Side-chain swaps in a minibinder against thioredoxin

The surface covered by the binder lay around the active site of a gammaproteobacterial thioredoxin, where loops and short stretches of helix presented an exposed tryptophan among polar and charged neighbours. The binder was a helical miniprotein of 83 residues.

Target sequence: MRRITTHDELEAEAQRHAYLLLKISASWCNPCQIYSPIIESVSKTRSDISVAEVDVDDMPAIRETFHVRSVPTLIMFKNGSAVDSLIGSQAVENVHAWIDHTIQA

Starting binder sequence: SRYRRLKNEAYRLAFEIAYLDLSRESEEFHFYMFRMHDLLVAIEKILRDGEGLGNLPRYQREFEEVFRKFLRLALRVLIRAAQ

Structure prediction before any mutation:
Amino acid sequence: MRRITTHDELEAEAQRHAYLLLKISASWCNPCQIYSPIIESVSKTRSDISVAEVDVDDMPAIRETFHVRSVPTLIMFKNGSAVDSLIGSQAVENVHAWIDHTIQA
Amino acid sequence: SRYRRLKNEAYRLAFEIAYLDLSRESEEFHFYMFRMHDLLVAIEKILRDGEGLGNLPRYQREFEEVFRKFLRLALRVLIRAAQ
């Protein structure tokens, strides 16, 4: 899973792909660590999305820009624009269903 | 710095308790963790640059207050988990 550390890097990655799934995490977030292999599994089993991760302490402005009030949070970008978010740790089946719904919308 | 050491201790404690049931405290927990980081960045910037020294005592006091509130939250969660 690619780690993004700057706003320019995030913008470039979001523009490069039709769909980018961004995982918002923090080093102090134990549930974020448990969630990582679930999101890696999603990345490996899907060809329709790209996946990346941001640490909120690396990019604090992301909290204001995307209204992130808790970690972990997933954000879906469609053609460079944030279109939906999924808050909290979720079962892998729920993550897949949410992605399917977001892409079909 | 003293404040960086305190933030590191808070991060370590947060990691330990985040596995516990924080459903009642989730909003407070995230606010304290985010706020301590922001305050430390501000404090360290003032000390590095020398600009804004008049604000330093206010940021230091708020950091200490947020840290203390975080410790009380952590104690509350740990006591509940022990029951």

All structures here were generated by a model, and all effects on binding were predicted from them rather than measured.

At the start, Y11 and F15 on the binder's first helix and F29, H30, M33 and F34 on its second gathered around target W28. Binder H37 rested against target D57, while binder E27 and D38 formed salt bridges with target R69 and R63, respectively. Each trial was made on, and compared with, the best design so far, called the template.

Trial 1 combined Y19E in the first helix with H30F in the second. Y19 had only grazed target N30, whereas H30 had lain against target W28 and S70 and hydrogen-bonded to the backbone of V71. Predicted binding was far weaker, and the starting design remained the template. The variant could not be placed reliably on the target, so there were no new contacts to interpret, and the effects of the two swaps could not be separated.

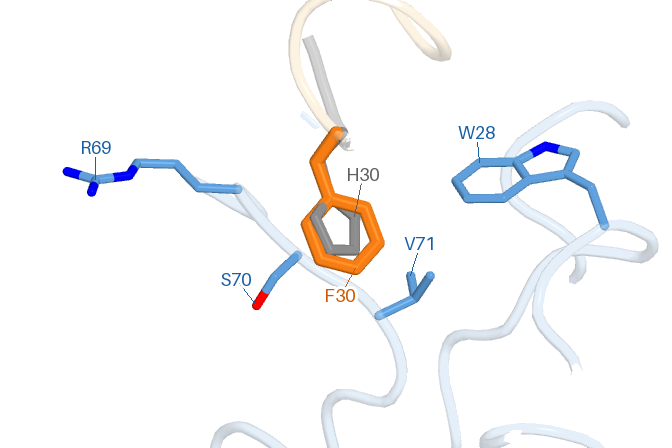
Binder swap H30F is shown near target W28, R69, S70 and V71, with the old side chain in gray, the new one in orange and target residues in blue. These views use one predicted model apiece and draw its polar contacts as dashes; some don't hold up in repeat predictions, and the text doesn't count them.

Trial 2 made the swap Y11K in the first helix, where the tyrosine had touched target W28 and D57 and hydrogen-bonded to the aspartate. Predicted binding improved, and this variant became the template. The lysine kept only the W28 contact, but farther along the helix, binder A18 now met target P31 and binder Y19 hydrogen-bonded to target N30. A slimmer, flexible side chain may have let the helix settle closer there.

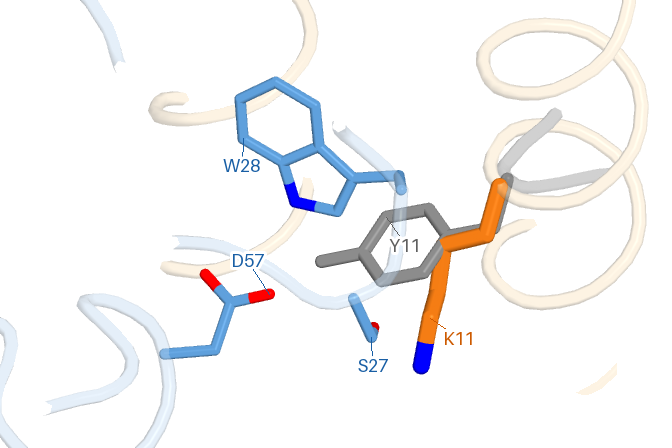
Binder swap Y11K is shown with target S27, W28 and D57.

In trial 3, H30Y replaced a histidine that contacted target W28, R69 and S70 and bonded to the backbone of V71. Predicted affinity was lower, so the swap was dropped. Tyrosine preserved the hydrogen bond but no longer touched R69, and binder A18 parted from target P31. The longer side chain may have nudged the binder out of position.

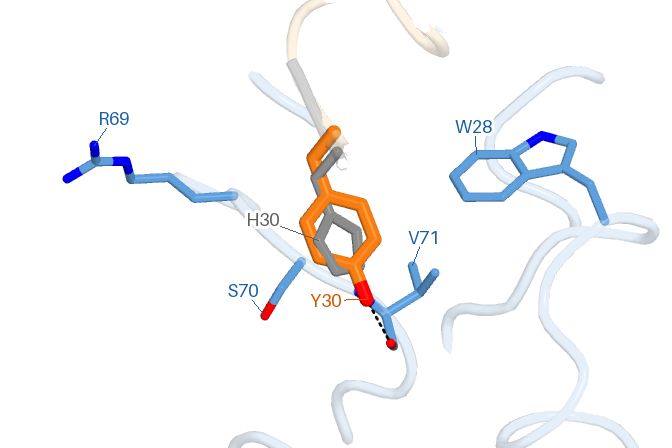
Binder swap H30Y is shown among target W28, R69, S70 and V71.

Trial 4 tested F34W in the second helix, where phenylalanine sat among target W28, V56, R63 and R69. Predicted binding was greatly reduced, and F34 stayed. Tryptophan reached the same residues and also target V68 and S70, so lost contacts did not explain the result. Perhaps the larger ring fitted the space poorly despite touching more of it.

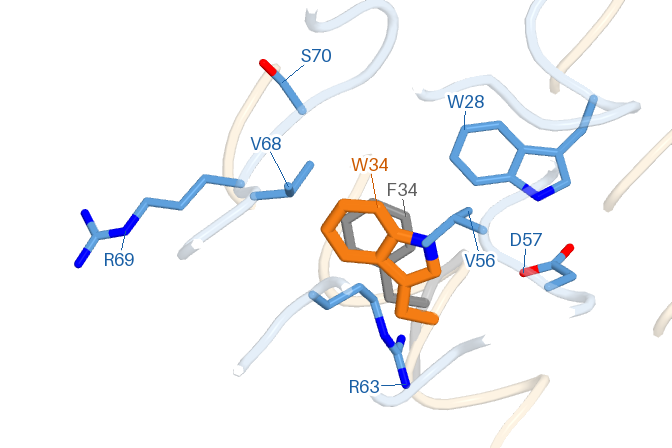
Binder swap F34W is shown with target W28, V56, R63, V68, R69 and S70.

Trial 5 introduced Y19G, removing a first-helix ring that leaned on target N30 and hydrogen-bonded to it. Predicted binding was stronger, and G19 joined K11 in the template. Glycine made only a glancing contact with N30, so the contacts offered no clear explanation. One possibility was that a bulky group at this edge cost more than its hydrogen bond returned.

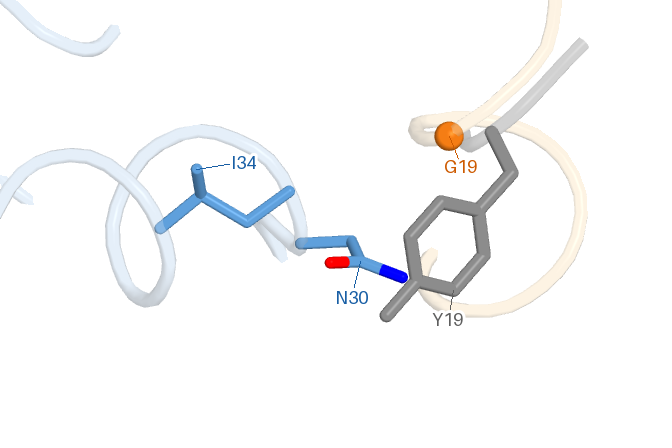
Binder swap Y19G is shown beside target N30 and I34.

Trial 6 repeated H30Y on this template, in which the histidine still touched target W28, R69 and S70 and bonded to the V71 backbone. Again predicted binding was weaker, and the histidine was kept. Tyrosine held the hydrogen bond and traded contact with R69 for packing against V71, while binder K7 gained a salt bridge to target D57. The repeat suggested that tyrosine itself sat awkwardly against this loop.

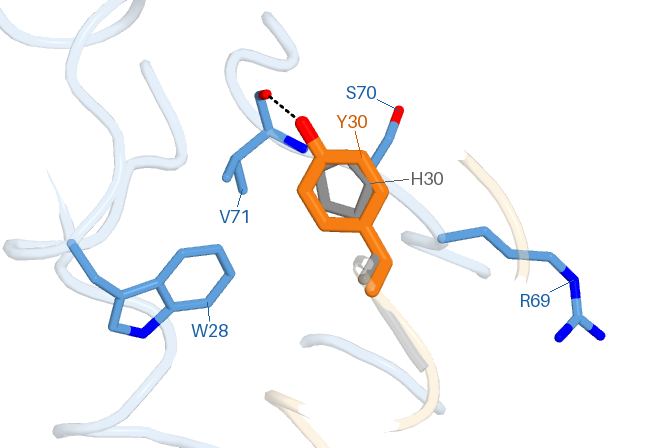
Binder swap H30Y is shown against target W28, R69, S70 and V71.

Trial 7 turned to M33L, at a second-helix methionine whose only partner was target W28. Predicted affinity was far lower, and the template stood. No dependable bound arrangement emerged, leaving the cause uncertain. Leucine, though similarly hydrophobic, is branched and may have been unable to follow the tryptophan's surface as methionine did.

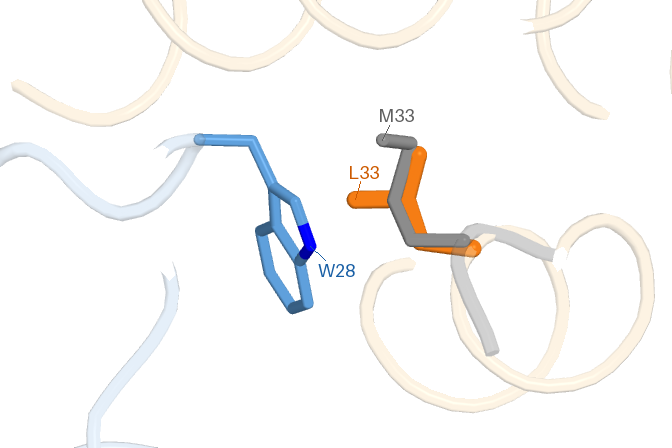
Binder swap M33L is shown next to target W28.

Trial 8 paired A18S in the first helix with F31R in the second. A18 had lightly brushed target W28, N30 and P31, and F31 had made no lasting contact with the target. Predicted binding improved greatly, and both swaps entered the template. The serine hydrogen-bonded to the backbone of target N30, and binder K7 formed a salt bridge with target D57, while R31 still had no steady partner. The small hydroxyl may have anchored the first helix, and arginine may have suited a position outside the interface, but neither swap was tested alone.

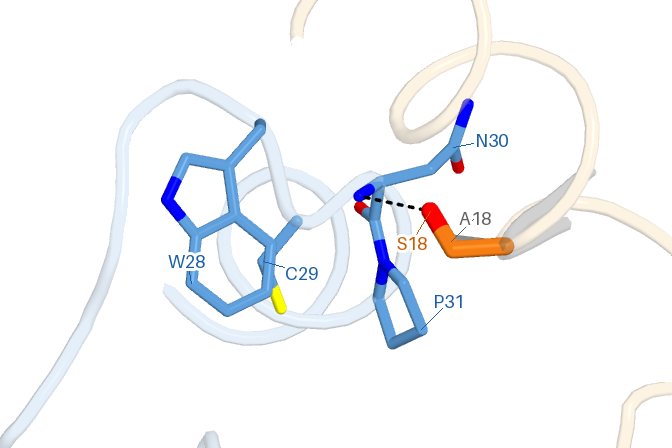
Binder swap A18S is shown with target W28, C29, N30 and P31.

In trial 9, F15K replaced a first-helix ring that spread across target W28, C29, N30 and Q33, at a position whose backbone hydrogen-bonded to that of W28. The swap reduced predicted binding and was set aside. Lysine retained the backbone bond and the W28 contact but missed the rest, probably because a narrow chain could not cover the patch as a flat ring did.

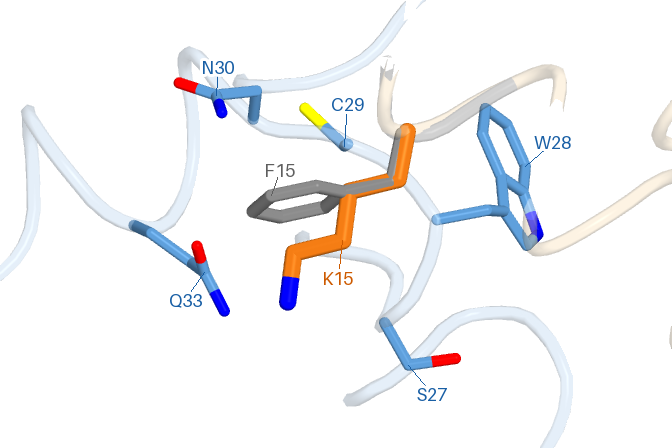
Binder swap F15K is shown with target W28, C29, N30 and Q33.

Trial 10 brought M33W and H37Y into the second helix. M33 had touched target W28, and H37 had rested on target D57 and hydrogen-bonded to its backbone. Predicted binding was much weaker, and neither swap was kept. Each new ring touched the same partner as before, but the hydrogen bond disappeared. So did the bridge from binder K7 to target D57 and the contacts of binder H30 and F34 with target V71 and R69, respectively. Added bulk at either position may have shifted the wider interface.

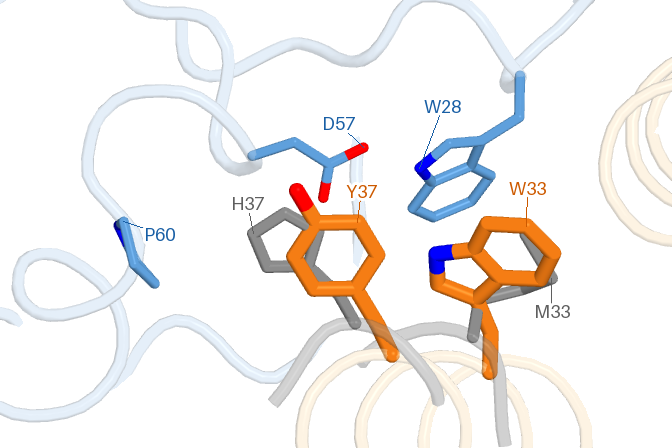
Binder swaps M33W and H37Y are shown with target W28, D57 and P60.

Trial 11 tested E27F, replacing the second-helix glutamate that paired with target R69. Predicted binding was essentially unchanged, and the template kept E27. Phenylalanine found no stable contact, which suggested that the salt bridge had contributed little, as is common for charge pairs exposed to water.

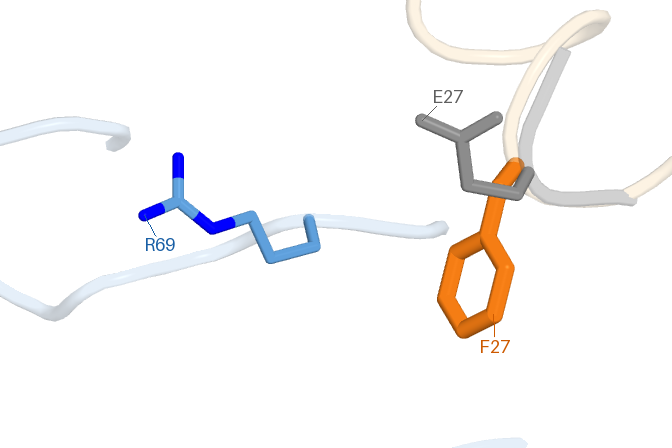
Binder swap E27F is shown near target R69.

Trial 12 combined F34Q and H37W. F34 had nestled among target W28, V56, R63 and R69, while H37 had touched target D57 and bonded to its backbone. Predicted affinity was much lower, so the template was retained. The model gave no trustworthy placement for this variant. A polar amide in place of a hydrophobic ring, or an oversized ring beside D57, could each have been responsible.

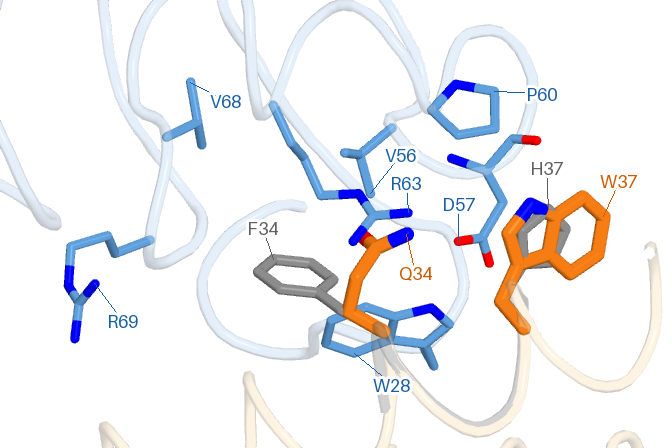
Binder swaps F34Q and H37W are shown laid onto the earlier design's pose, near target W28, V56, D57, R63 and R69.

Trial 13 made H30F alone. Here the histidine contacted target W28, R69, S70 and V71 and hydrogen-bonded to the V71 backbone. Predicted affinity stayed about level, and H30 remained. Phenylalanine gave up the hydrogen bond and R69 but kept the other contacts. Since tyrosine had kept that bond and still reduced predicted binding, a compact ring seemed to matter more than the bond. The result also cast suspicion on Y19E in trial 1, although that template had been different.

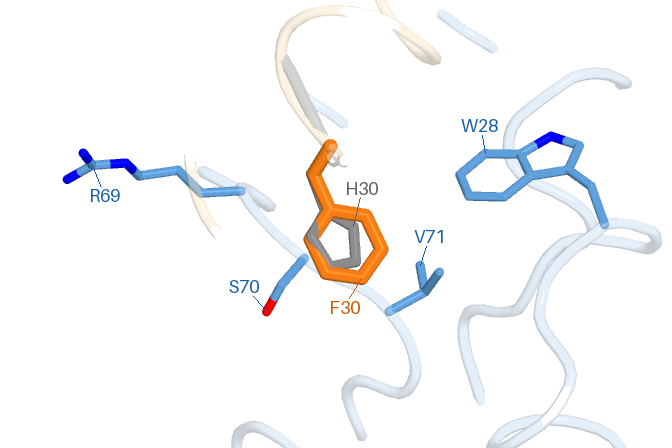
Binder swap H30F is shown among target W28, R69, S70 and V71.

Trial 14 introduced F15R at the ring that covered target W28, C29, N30 and Q33. Weaker predicted binding followed, and the swap was discarded. Like lysine, arginine kept only the backbone hydrogen bond and packing with W28. Its flat but charged tip was apparently no substitute for a nonpolar ring.

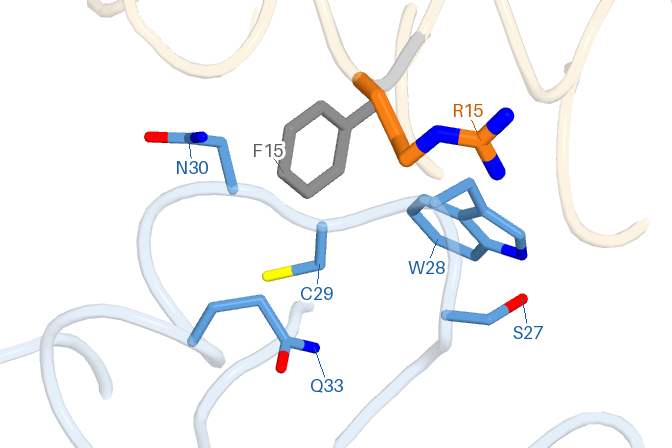
Binder swap F15R is shown beside target W28, C29, N30 and Q33.

Trial 15 joined K7R in the first helix to D38A in the second, where the old residues had formed salt bridges with target D57 and R63, respectively. There was no appreciable change in predicted binding, and the template stayed as it was. Arginine maintained the bridge to D57, while alanine lost touch with the target. The bridge to R63 therefore looked dispensable, unless the two swaps had offset each other.

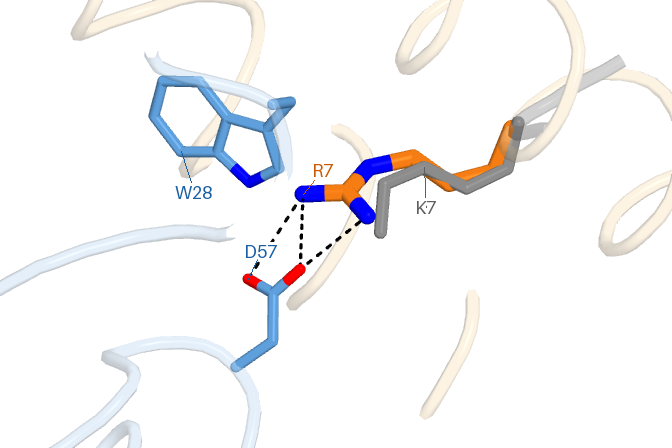
Binder swap K7R is shown with target W28 and D57.

Trial 16 paired F15W with F29V. F15 had spanned target W28, C29, N30 and Q33, and F29 had met W28 from the second helix. Predicted binding was sharply reduced, and both swaps were left behind. W15 kept its backbone bond and its other partners but no longer packed against W28, which V29 scarcely reached. Binder K11 gained a hydrogen bond to target S27. Looser packing around the target's tryptophan was a plausible cause, though the share of each swap was unknown.

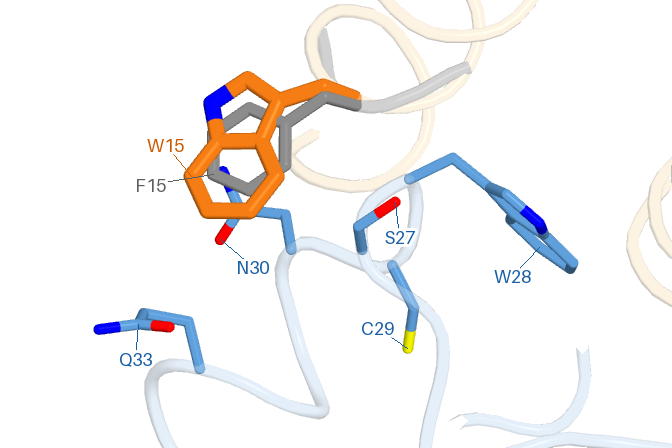
Binder swap F15W is shown with target S27, W28, C29, N30 and Q33.

In trial 17, F15S put a small polar residue in place of the ring lying over target W28, C29, N30 and Q33. Predicted affinity was lower, and F15 stayed. Serine kept only the contact and backbone bond with W28, while binder S18 gained a hydrogen bond to that same residue's backbone. As with lysine and arginine, uncovering the neighbouring patch was the likely cost.

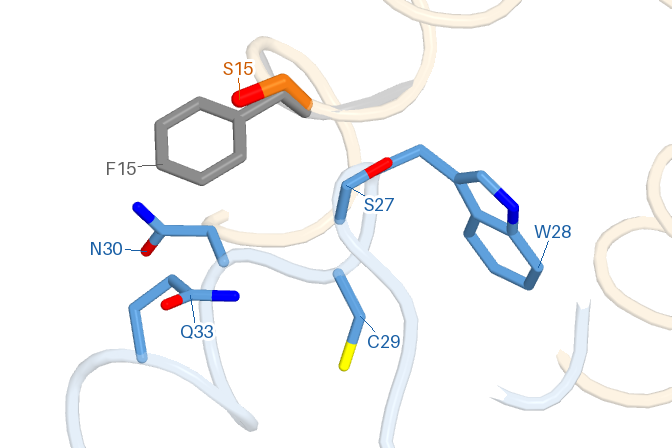
Binder swap F15S is shown near target W28, C29, N30 and Q33.

The best design overall was the one from trial 8, carrying Y11K, A18S, Y19G and F31R. Its predicted binding was far stronger than that of the start, and its interface was modelled with confidence.

Final binder sequence: SRYRRLKNEAKRLAFEISGLDLSRESEEFHRYMFRMHDLLVAIEKILRDGEGLGNLPRYQREFEEVFRKFLRLALRVLIRAAQ

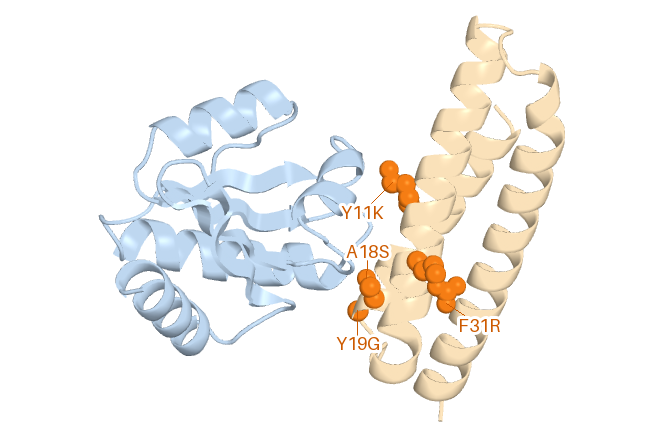
The whole final complex is shown with the target in pale blue, the binder in pale orange and the side chains that differ from the start as orange spheres.

Taken together, the predictions favored a binder that closely surrounded target W28, here with K11, A14, F15, F29, H30, M33 and F34. They preferred phenylalanine at binder position 15, reaching from target W28 to Q33, and at position 34, beside target V56 and R63. Flexible methionine suited binder position 33, and a compact ring, histidine or phenylalanine, suited position 30. Along the first helix, lysine at 11 and glycine at 19 were preferred to tyrosine, and serine at 18 was favored together with arginine at 31 in the second helix. Binder K7 and H37 held target D57, although neither was varied alone, while the salt bridges from binder E27 and D38 appeared to matter little.

The predictions argued against charged or small polar residues at binder position 15, tyrosine at 30, leucine at 33 and tryptophan at 34. They also disfavored every paired swap that put a larger ring at 15, 33 or 37. On this surface, a close fit around the target's tryptophan appeared to count for more than extra bulk or any one salt bridge.